Mutating an antibody Fv against a RidA family protein

The target was a RidA family protein from Pseudomonadota.

Target sequence: MGKKVLQPASVQAKGSYSPGWEVSGGRIIYVAGQIPWDAEGRTVAKGDVAGQTRQVFENIRAVLAEAGATLDDVVKITVFAADIRYRDEINRVRTETFKPPYPASTQVAVAALVDPEWLVEIEAVAFVPD

Starting heavy and light chains, each numbered sequentially: VH: EVKLEESGGGLVQPGGSMKLSCAASGFTLSDYTIDWVRQSPEKGLEWVAEILSKDNGYAIHYAESVKGRFTVSRDDSKSSVYLQMNSLRAEDTGIYYCSGYGEKYWGQGTLVTVSA VL: QVVLTQSPGIMSASPGEKVTITCSASSSVRFMYWFQQKPGTSPKLWIYSTSNLVSGVPARFRGSGSGTSYSLTISRMEAEDAATYYCQQYNIYSETFGGGTKLEIK

This is the structural model for those sequences.
């Protein structure tokens, strides 16, 4: 029971993500998409993709802490970028934030985020074994 | 300090070949996409090719005007990207830049002249 | 392929004057990028994703627009702003640049 990385021989995974995670016998924690807000609801690190991504992960960390979880418990993220050109800067922050084995991941550019000041939004799924 | 430096330009005959190098320092090259862009008085700035980061599988894209003639490669252990140019034409004449880190950083360029 | 048309091709402005440079796309694009280039130097990314200033770019610069119509605005011209400005669009498989606008100081 617990969590296990899925890495079939036929699936390449050379980046800051795992192809899959299997989880059982524990708590699943869903974290709503986080945006680069501070505690007062102000956009931080305006124009700074890496800075905004760091703030988004700090917001995810804060939500996880309410469940007694940490970023080490994250098994899946979905990254919504305002522009696909941000991919390299976002990936660098992901590598700084997570330890191998990395969460499963989706990264896409979207038509818009709710506020044009937000360059990135990330949702997460975490798992804590019993 | 982030730095990109192109080299390998010069004079070449039509139909000839030339290899350009882009040397990177001050950042980990495998984390970043590198683009080749050229500039001429007639066409202005023209994108040539890109090679994506390790996290994106080193995927490569080419402008239609160079497909089949140009090849991009990278050697992250030497912190370098290369542009192999074959079957060169007069229209390929220009200053060739490499750019990276979200196109924030550009080298100084290397001149390629294709002339009989 | 998206064709970008910049207007005007050349313009002059006096110190303190408002400057507007336009970039029209042949089909709708999501974002416009702007580059500044001075003689003898390489292009520099100036504005990304339509309206975001690169760190170190003076606050008098502004990018705006959507769809097929984009602009770069300088609220008050300064001598150091004299340069050629290029617009650029990007998609996963290609980029195209506008033909440039040469901005001169009077």
């Amino acid at each position: 029971m617990g969590k296990k990385v899925l890495q079939p021989a036929s699936v390449q995974a050379k980046g800051s993500y795992s192809p899959g995670w299997e989880v059982s016998g524990g708590r699943i924690i869903y974290v709503a998409g986080q945006i680069p807000w501070d505690a007062e609801g102000r956009t931080v690190a305006k124009g700074d993709v890496a800075g905004q991504t760091r703030q988004v992960f700090e917001n995810i960390r804060a939500v996880l802490a309410e469940a007694g979880a940490t970023l080490d418990d994250v098994v899946k993220i979905t990254v919504f970028a305002a522009d696909i050109r941000y991919r390299d800067e976002i990936n660098r922050v992901r590598t700084e934030t997570f330890k191998p084995p990395y969460p499963a991941s989706t990264q896409v550019a979207v038509a818009a985020l709710v506020d044009p000041e937000w360059l990135v939004e990330i949702e997460a799924v975490a798992f804590v074994p019993d | 300090e982030v730095k990109l430096e192109e080299s390998g330009g010069g004079l070449v005959q039509p139909g000839g070949s030339m290899k350009l190098s882009c040397a990177a320092s001050g950042f980990t090259l495998s984390d970043y996409t590198i683009d080749w862009v050229r500039q001429s008085p007639e066409k202005g700035l023209e994108w040539v090719a890109e090679i994506l980061s390790k996290d994106n599988g080193y995927a490569i894209h080419y402008a239609e005007s160079v497909k089949g003639r140009f090849t991009v490669s990278r050697d992250d252990s030497k912190s370098s990207v290369y542009l192999q140019m074959n079957s060169l034409r007069a229209e390929d004449t220009g200053i060739y830049y490499c750019s990276g880190y979200g196109e924030k950083y550009w080298g100084q360029g290397t001149l390629v002249t294709v002339s009989a | 392929q998206v064709v970008l048309t910049q207007s005007p091709g050349i313009m002059s402005a006096s110190p303190g004057e408002k400057v507007t440079i336009t970039c029209s796309a042949s089909s709708s694009v999501r974002f416009m990028y702007w580059f500044q280039q001075k003689p003898g130097t390489s292009p520099k990314l100036w504005i990304y994703s339509t309206s975001n200033l690169v760190s170190g770019v003076p606050a008098r610069f502004r990018g705006s627009g959507s769809g097929t119509s984009y602009s770069l605005t300088i609220s008050r011209m300064e001598a150091e702003d004299a340069a050629t400005y290029y617009c650029q669009q990007y998609n996963i498989y290609s980029e195209t640049f506008g033909g440039g606008t040469k901005l001169e100081i009077k």

All structures and binding outcomes here were predicted by computation, and none was measured.

1. The first round combined light R30F, F31K and N52K. Arg30, in CDR-L1, had hydrogen-bonded to the backbone of target Ala82, Val110 and Ala111, Phe31 had rested against target Ala82 and Asp83, and Asn52, in CDR-L2, had grazed target Tyr86 and Leu119. Predicted binding was sharply reduced, and the starting sequence remained the working design. No reliable pose emerged, but phenylalanine could not have supplied arginine's side-chain hydrogen bonds.

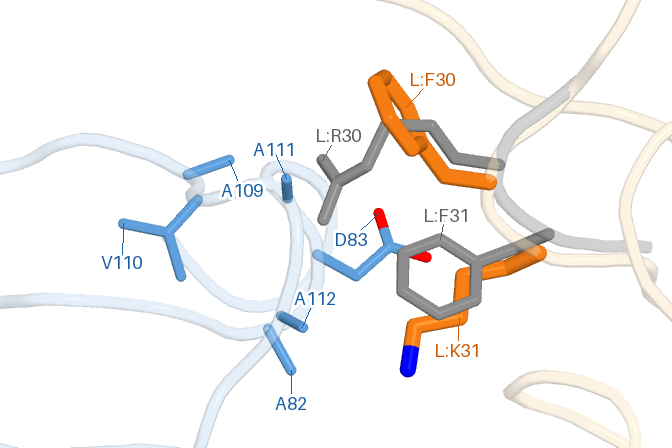
Light R30F and F31K are overlaid on the earlier pose near target Ala82, Asp83, Val110 and Ala111, with old side chains gray, new ones orange and target residues blue. Dashes in these pictures mark polar contacts in a single prediction; the text counts only contacts that most of the models share.

2. Heavy Y32H and light Y90Q replaced two tyrosines. The first, in CDR-H1, had packed against target Asp88 and Arg92 and hydrogen-bonded to Arg92; the second, in CDR-L3, had covered target Ile84 and Arg85 and hydrogen-bonded to Arg87. The pair was computed to be highly unfavorable and was discarded. The binding geometry became uncertain, perhaps because smaller side chains covered less of this helical surface.

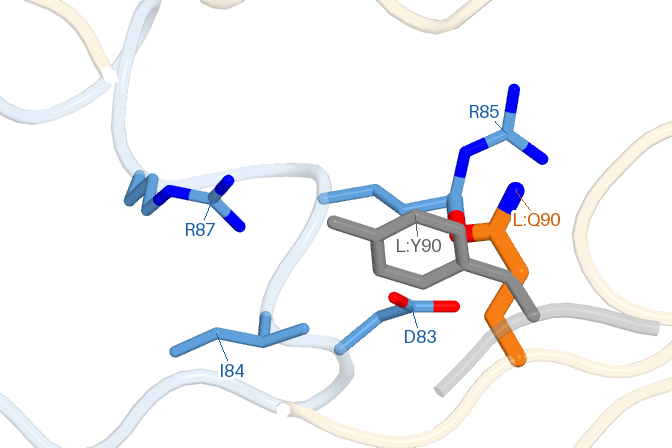
Light Y90Q is shown with target Ile84, Arg85 and Arg87.

3. Heavy Y101K, in CDR-H3, accompanied light F31K and Y93N. Heavy Tyr101 had hydrogen-bonded to target Arg92, light Phe31 had lain against target Ala82 and Asp83, and light Tyr93 had lacked a consistent partner. The set was predicted to be advantageous and became the working design. Heavy Lys101 just reached target Glu89, light Lys31 brushed Ala82 and Asp83, and light Asn93 stayed free. Heavy Tyr32 and Ser53 gained hydrogen bonds to target Glu89 and Asp88 respectively, while light Arg30 lost those to Ala82 and Val110. Lysines near acidic residues may have helped, though no mutation was tested alone.

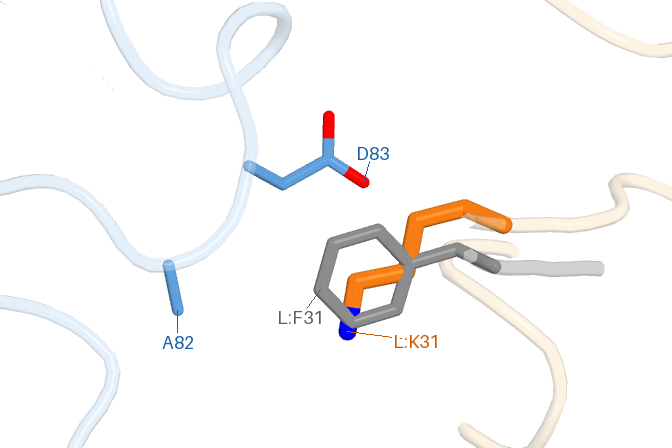
Light F31K is shown with target Ala82 and Asp83.

4. Heavy E103G removed a CDR-H3 salt bridge to target Arg85, and light K31N replaced the lysine skimming target Ala82 and Asp83. Predicted binding was essentially unchanged, so the working design stood. Heavy Gly103 scarcely met Arg85, while light Asn31 hydrogen-bonded to Asp83. Either the salt bridge mattered little or the changes offset each other.

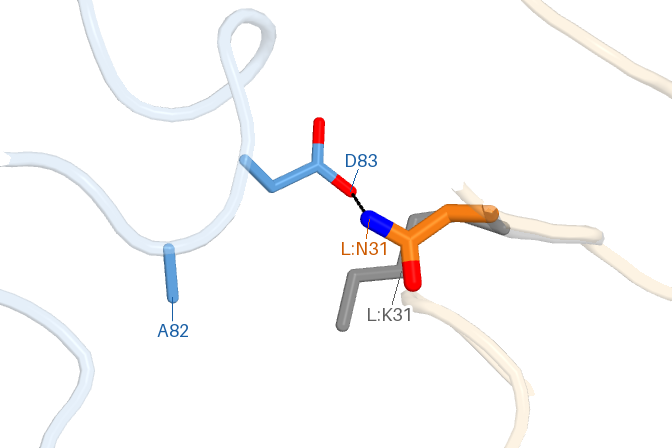
Light K31N is shown beside target Ala82 and Asp83.

5. Light K31R lengthened that lysine's position beside target Ala82, and light Y90F removed the hydroxyl of the tyrosine bonded to target Arg87. The variant was far inferior by the score and was dropped. Light Arg31 packed against Ala82 and light Phe90 against target Asp83, Ile84 and Arg85, but the Arg87 hydrogen bond vanished, as did those from light Ser49 to Asp83 and heavy Tyr32 to target Glu89. Added packing apparently could not replace these polar contacts.

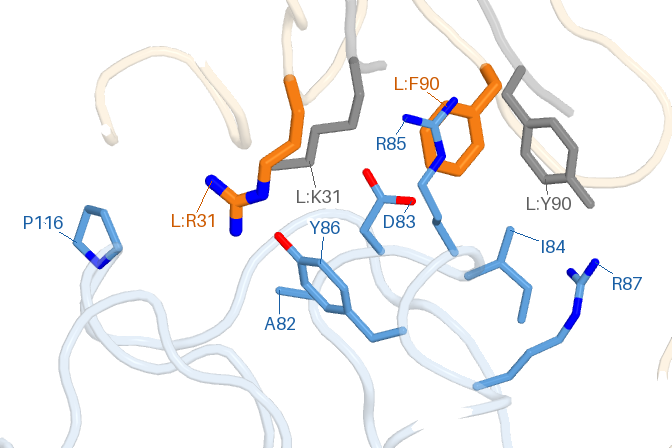
Light Y90F and K31R are shown with target Ala82, Asp83, Ile84, Arg85 and Arg87.

6. Heavy G102A and light N52K altered residues at the fringe of target Arg85 and Tyr86, respectively. Predicted binding improved, and both were carried forward. The new alanine methyl packed against Arg85, and the lysine reached the backbone of target Pro116 to form a hydrogen bond. Either contact could explain the gain. With light F31K and N52K now both accepted, R30F became the likeliest cause of the first round's result.

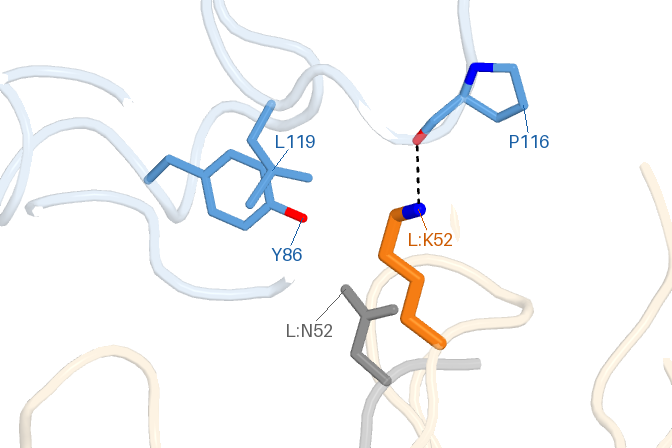
Light N52K is shown with target Tyr86, Pro116 and Leu119.

7. Heavy K54Y, in CDR-H2, was paired with light Y33E, in CDR-L1. The lysine had grazed target Lys14 and Gly15; the tyrosine had hydrogen-bonded to target Asp83 and packed against Arg85. This was predicted to be very damaging and was not kept. Heavy Tyr54 packed against Gly15, and light Glu33 formed a salt bridge with Arg85 but sat close to Asp83, which lost its bond to light Ser49. Repulsion between the carboxylates plausibly outweighed the gains.

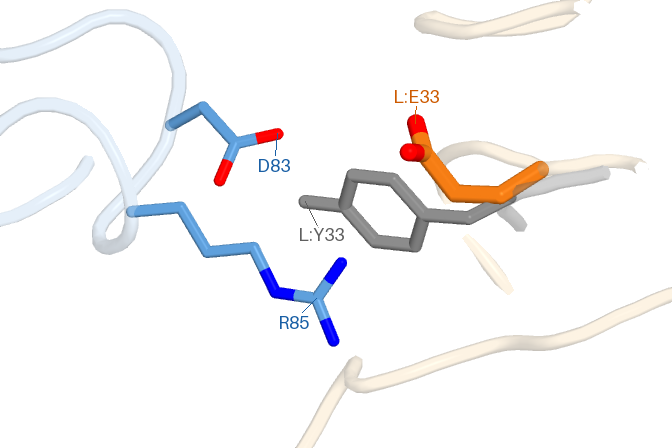
Light Y33E is shown with target Asp83 and Arg85.

8. Heavy K54A shortened the lysine near target Lys14 and Gly15, while light Y90E replaced the ring spanning target Ile84, Arg85 and Arg87. Computed to be strongly unfavorable, the pair was rejected. No dependable pose was found. Glutamate could complement the arginines' charge, but probably lacked the breadth to cover them.

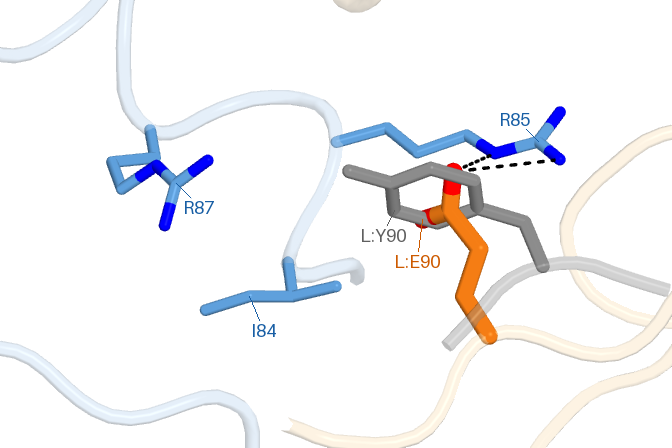
Light Y90E is shown among target Ile84, Arg85 and Arg87.

9. Light Y48F changed a framework residue lying against target Tyr86, and light Q88R replaced a CDR-L3 hydrogen-bond partner of target Arg85. Predicted binding fell steeply, and the working design stayed. The complex could not be modelled reliably. Placing one arginine against another seemed a likelier problem than removing a hydroxyl.

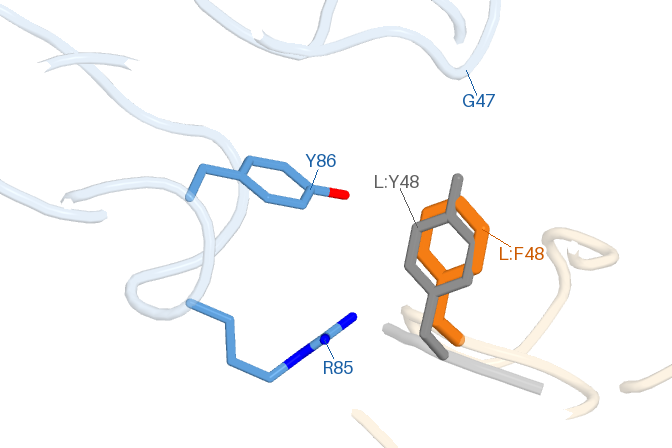
Light Y48F is shown with target Gly47, Arg85 and Tyr86.

10. Heavy Y32L and N56D came next. Tyr32 had packed against target Asp88, Glu89 and Arg92, hydrogen-bonding to the latter two, while Asn56, in CDR-H2, had brushed target Arg87, Asp88 and Asn91. The variant was much inferior by the score and was set aside. Its placement was uncertain; leucine could not make those hydrogen bonds, and aspartate may have repelled Asp88.

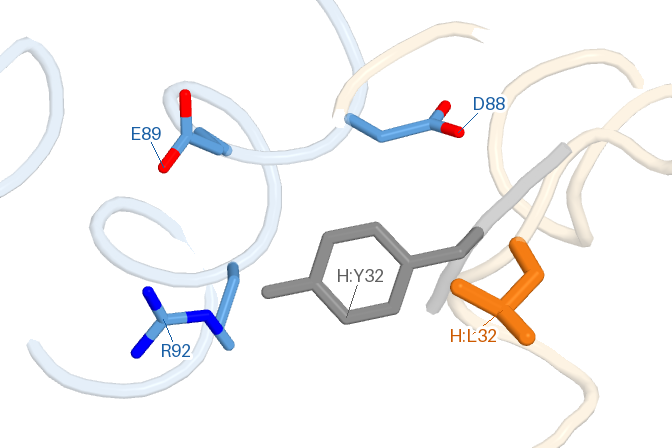
Heavy Y32L is shown with target Asp88, Glu89 and Arg92.

11. Heavy Y32K replaced the same tyrosine, and heavy L52Y enlarged a CDR-H2 residue in slight contact with target Arg87. The pair was predicted to be severely damaging and went no further. No convincing pose resulted. Lysine might suit target Asp88 and Glu89, but it lacked the ring and brought positive charge toward Arg92.

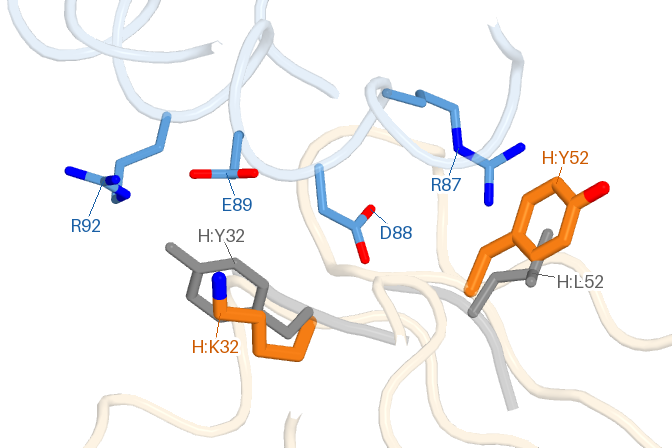
Heavy Y32K and L52Y are shown with target Arg87, Asp88, Glu89 and Arg92.

12. Heavy N56L replaced the asparagine loosely adjoining target Arg87, Asp88 and Asn91, and heavy E103A removed the salt bridge to target Arg85. This was computed to be favorable and became the working design. Leu56 packed against Arg87, presumably along its hydrocarbon stem, while Ala103 made only glancing contact with Arg85. As round 4 had suggested, the salt bridge appeared dispensable.

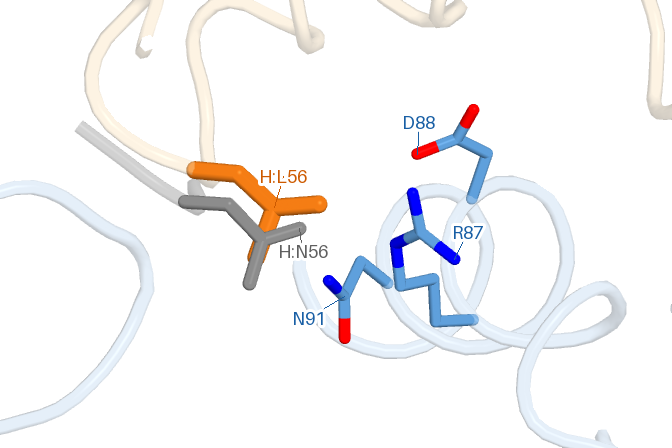
Heavy N56L is shown with target Arg87, Asp88 and Asn91.

13. Heavy L52P joined light S49F and Y90D. The leucine had grazed target Arg87, the CDR-L2 serine had hydrogen-bonded to target Asp83, and the tyrosine had covered target Ile84, Arg85 and Arg87. Predicted binding was greatly reduced, and none was retained. Without a trustworthy pose, the lost hydroxyl, lost ring and proline-constrained loop all remained possible causes.

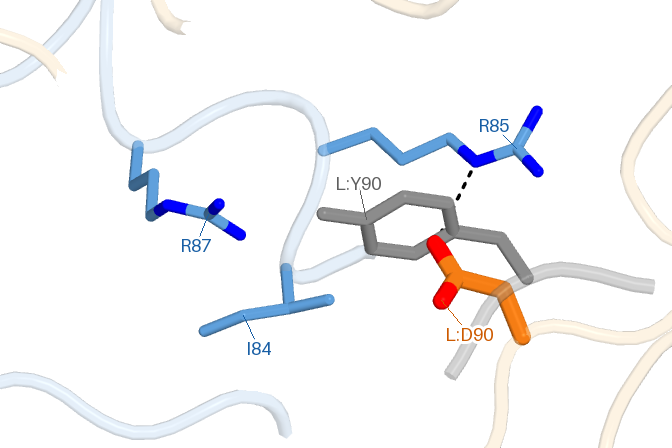
Light Y90D is shown beside target Ile84, Arg85 and Arg87.

14. Light S49R and Y90M again replaced the serine bonded to target Asp83 and the tyrosine bonded to target Arg87. The variant proved far inferior by the score and was abandoned. Its pose was unresolved. Arginine may have been too large for the serine's place, and methionine offered neither ring nor hydroxyl.

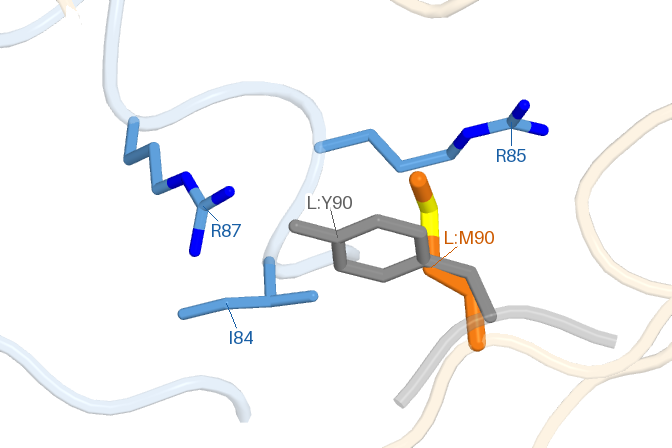
Light Y90M is shown with target Ile84, Arg85 and Arg87.

15. Light Y33I and S49N changed two hydrogen-bond partners of target Asp83, the tyrosine having also packed against Arg85. They were computed to be very unfavorable and were not adopted. Light Ile33 only brushed Arg85, and light Asn49 only Ala82. Light Tyr90 bonded to Asp83 instead of target Arg87, and light Lys52 lost its bond to target Pro116, suggesting that the original hydroxyls helped position the light chain.

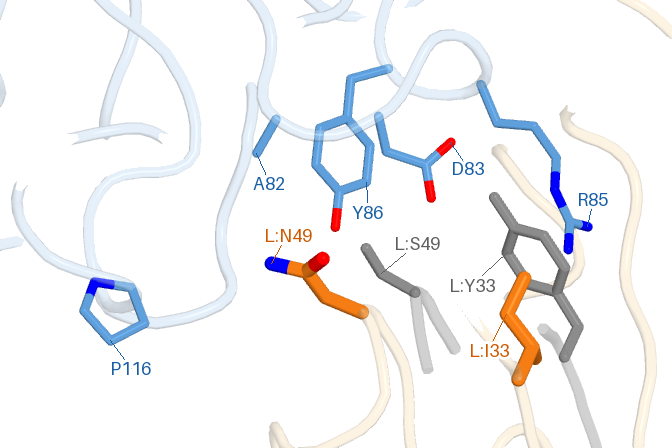
Light Y33I and S49N are shown with target Ala82, Asp83, Arg85, Tyr86 and Pro116.

16. Heavy K54P changed a residue now without a consistent target contact, and light K31A trimmed one just reaching target Ala82, Asp83 and Ala111. The pair was predicted to be highly damaging, leaving the working design in place. No credible pose emerged, and such slight contacts did not explain the result. Proline may have distorted CDR-H2.

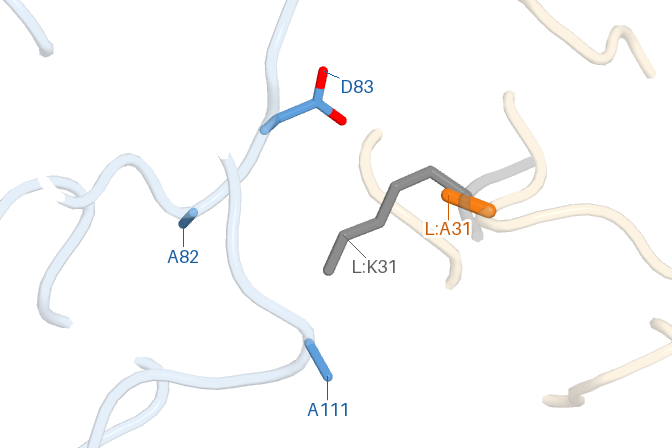
Light K31A is shown with target Ala82, Asp83 and Ala111.

17. Light Y33F, Y48T and Y90V replaced the tyrosines engaging, respectively, target Asp83 and Arg85, target Tyr86, and target Ile84, Arg85 and Arg87. Predicted binding dropped markedly, and the set was rejected. The pose was again indeterminate, plausibly because both hydrogen bonding and aromatic packing had been stripped away.

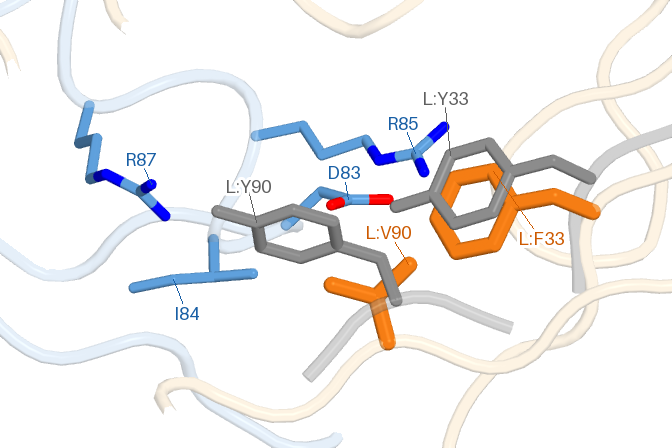
Light Y90V and Y33F are shown with target Asp83, Ile84, Arg85 and Arg87.

The best design came from round 12 and carried heavy N56L, Y101K, G102A and E103A with light F31K, N52K and Y93N. It was far superior to the start by the score, with a moderately confident predicted interface.

Final sequences: VH: EVKLEESGGGLVQPGGSMKLSCAASGFTLSDYTIDWVRQSPEKGLEWVAEILSKDLGYAIHYAESVKGRFTVSRDDSKSSVYLQMNSLRAEDTGIYYCSGKAAKYWGQGTLVTVSA VL: QVVLTQSPGIMSASPGEKVTITCSASSSVRKMYWFQQKPGTSPKLWIYSTSKLVSGVPARFRGSGSGTSYSLTISRMEAEDAATYYCQQYNINSETFGGGTKLEIK

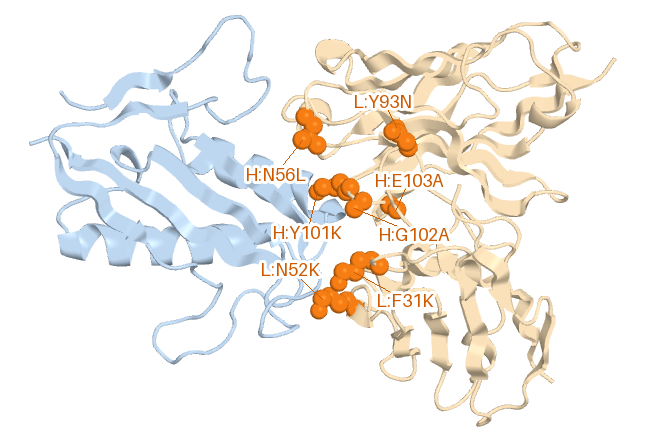
The final complex is shown with the target pale blue, the binder pale orange and the mutated side chains as orange spheres.

The predictions favored a binder that gripped the target from Asp83 through the helical residues to Arg92. On the light chain, they favored hydroxyls at Tyr33 and Ser49 for target Asp83, neutral Gln88 for Arg85, a ring at Tyr48 for Tyr86, and Tyr90 across Ile84, Arg85 and Arg87. On the heavy chain, they favored Tyr32 against target Asp88, Glu89 and Arg92, with the small polar Thr33 and Ser53 bonding to Asp88 and Asp55 bonding to Ser16 and Asn91.

Predicted gains accompanied changes around that core: heavy Leu56 against target Arg87, heavy Lys101 in an eventual salt bridge with Glu89, and light Lys52 reaching the Pro116 backbone. Although mutations were always grouped, the predictions argued against replacing heavy Tyr32 or light Tyr33, Ser49 and Tyr90, and against placing an acid beside target Asp83 or an arginine against Arg85.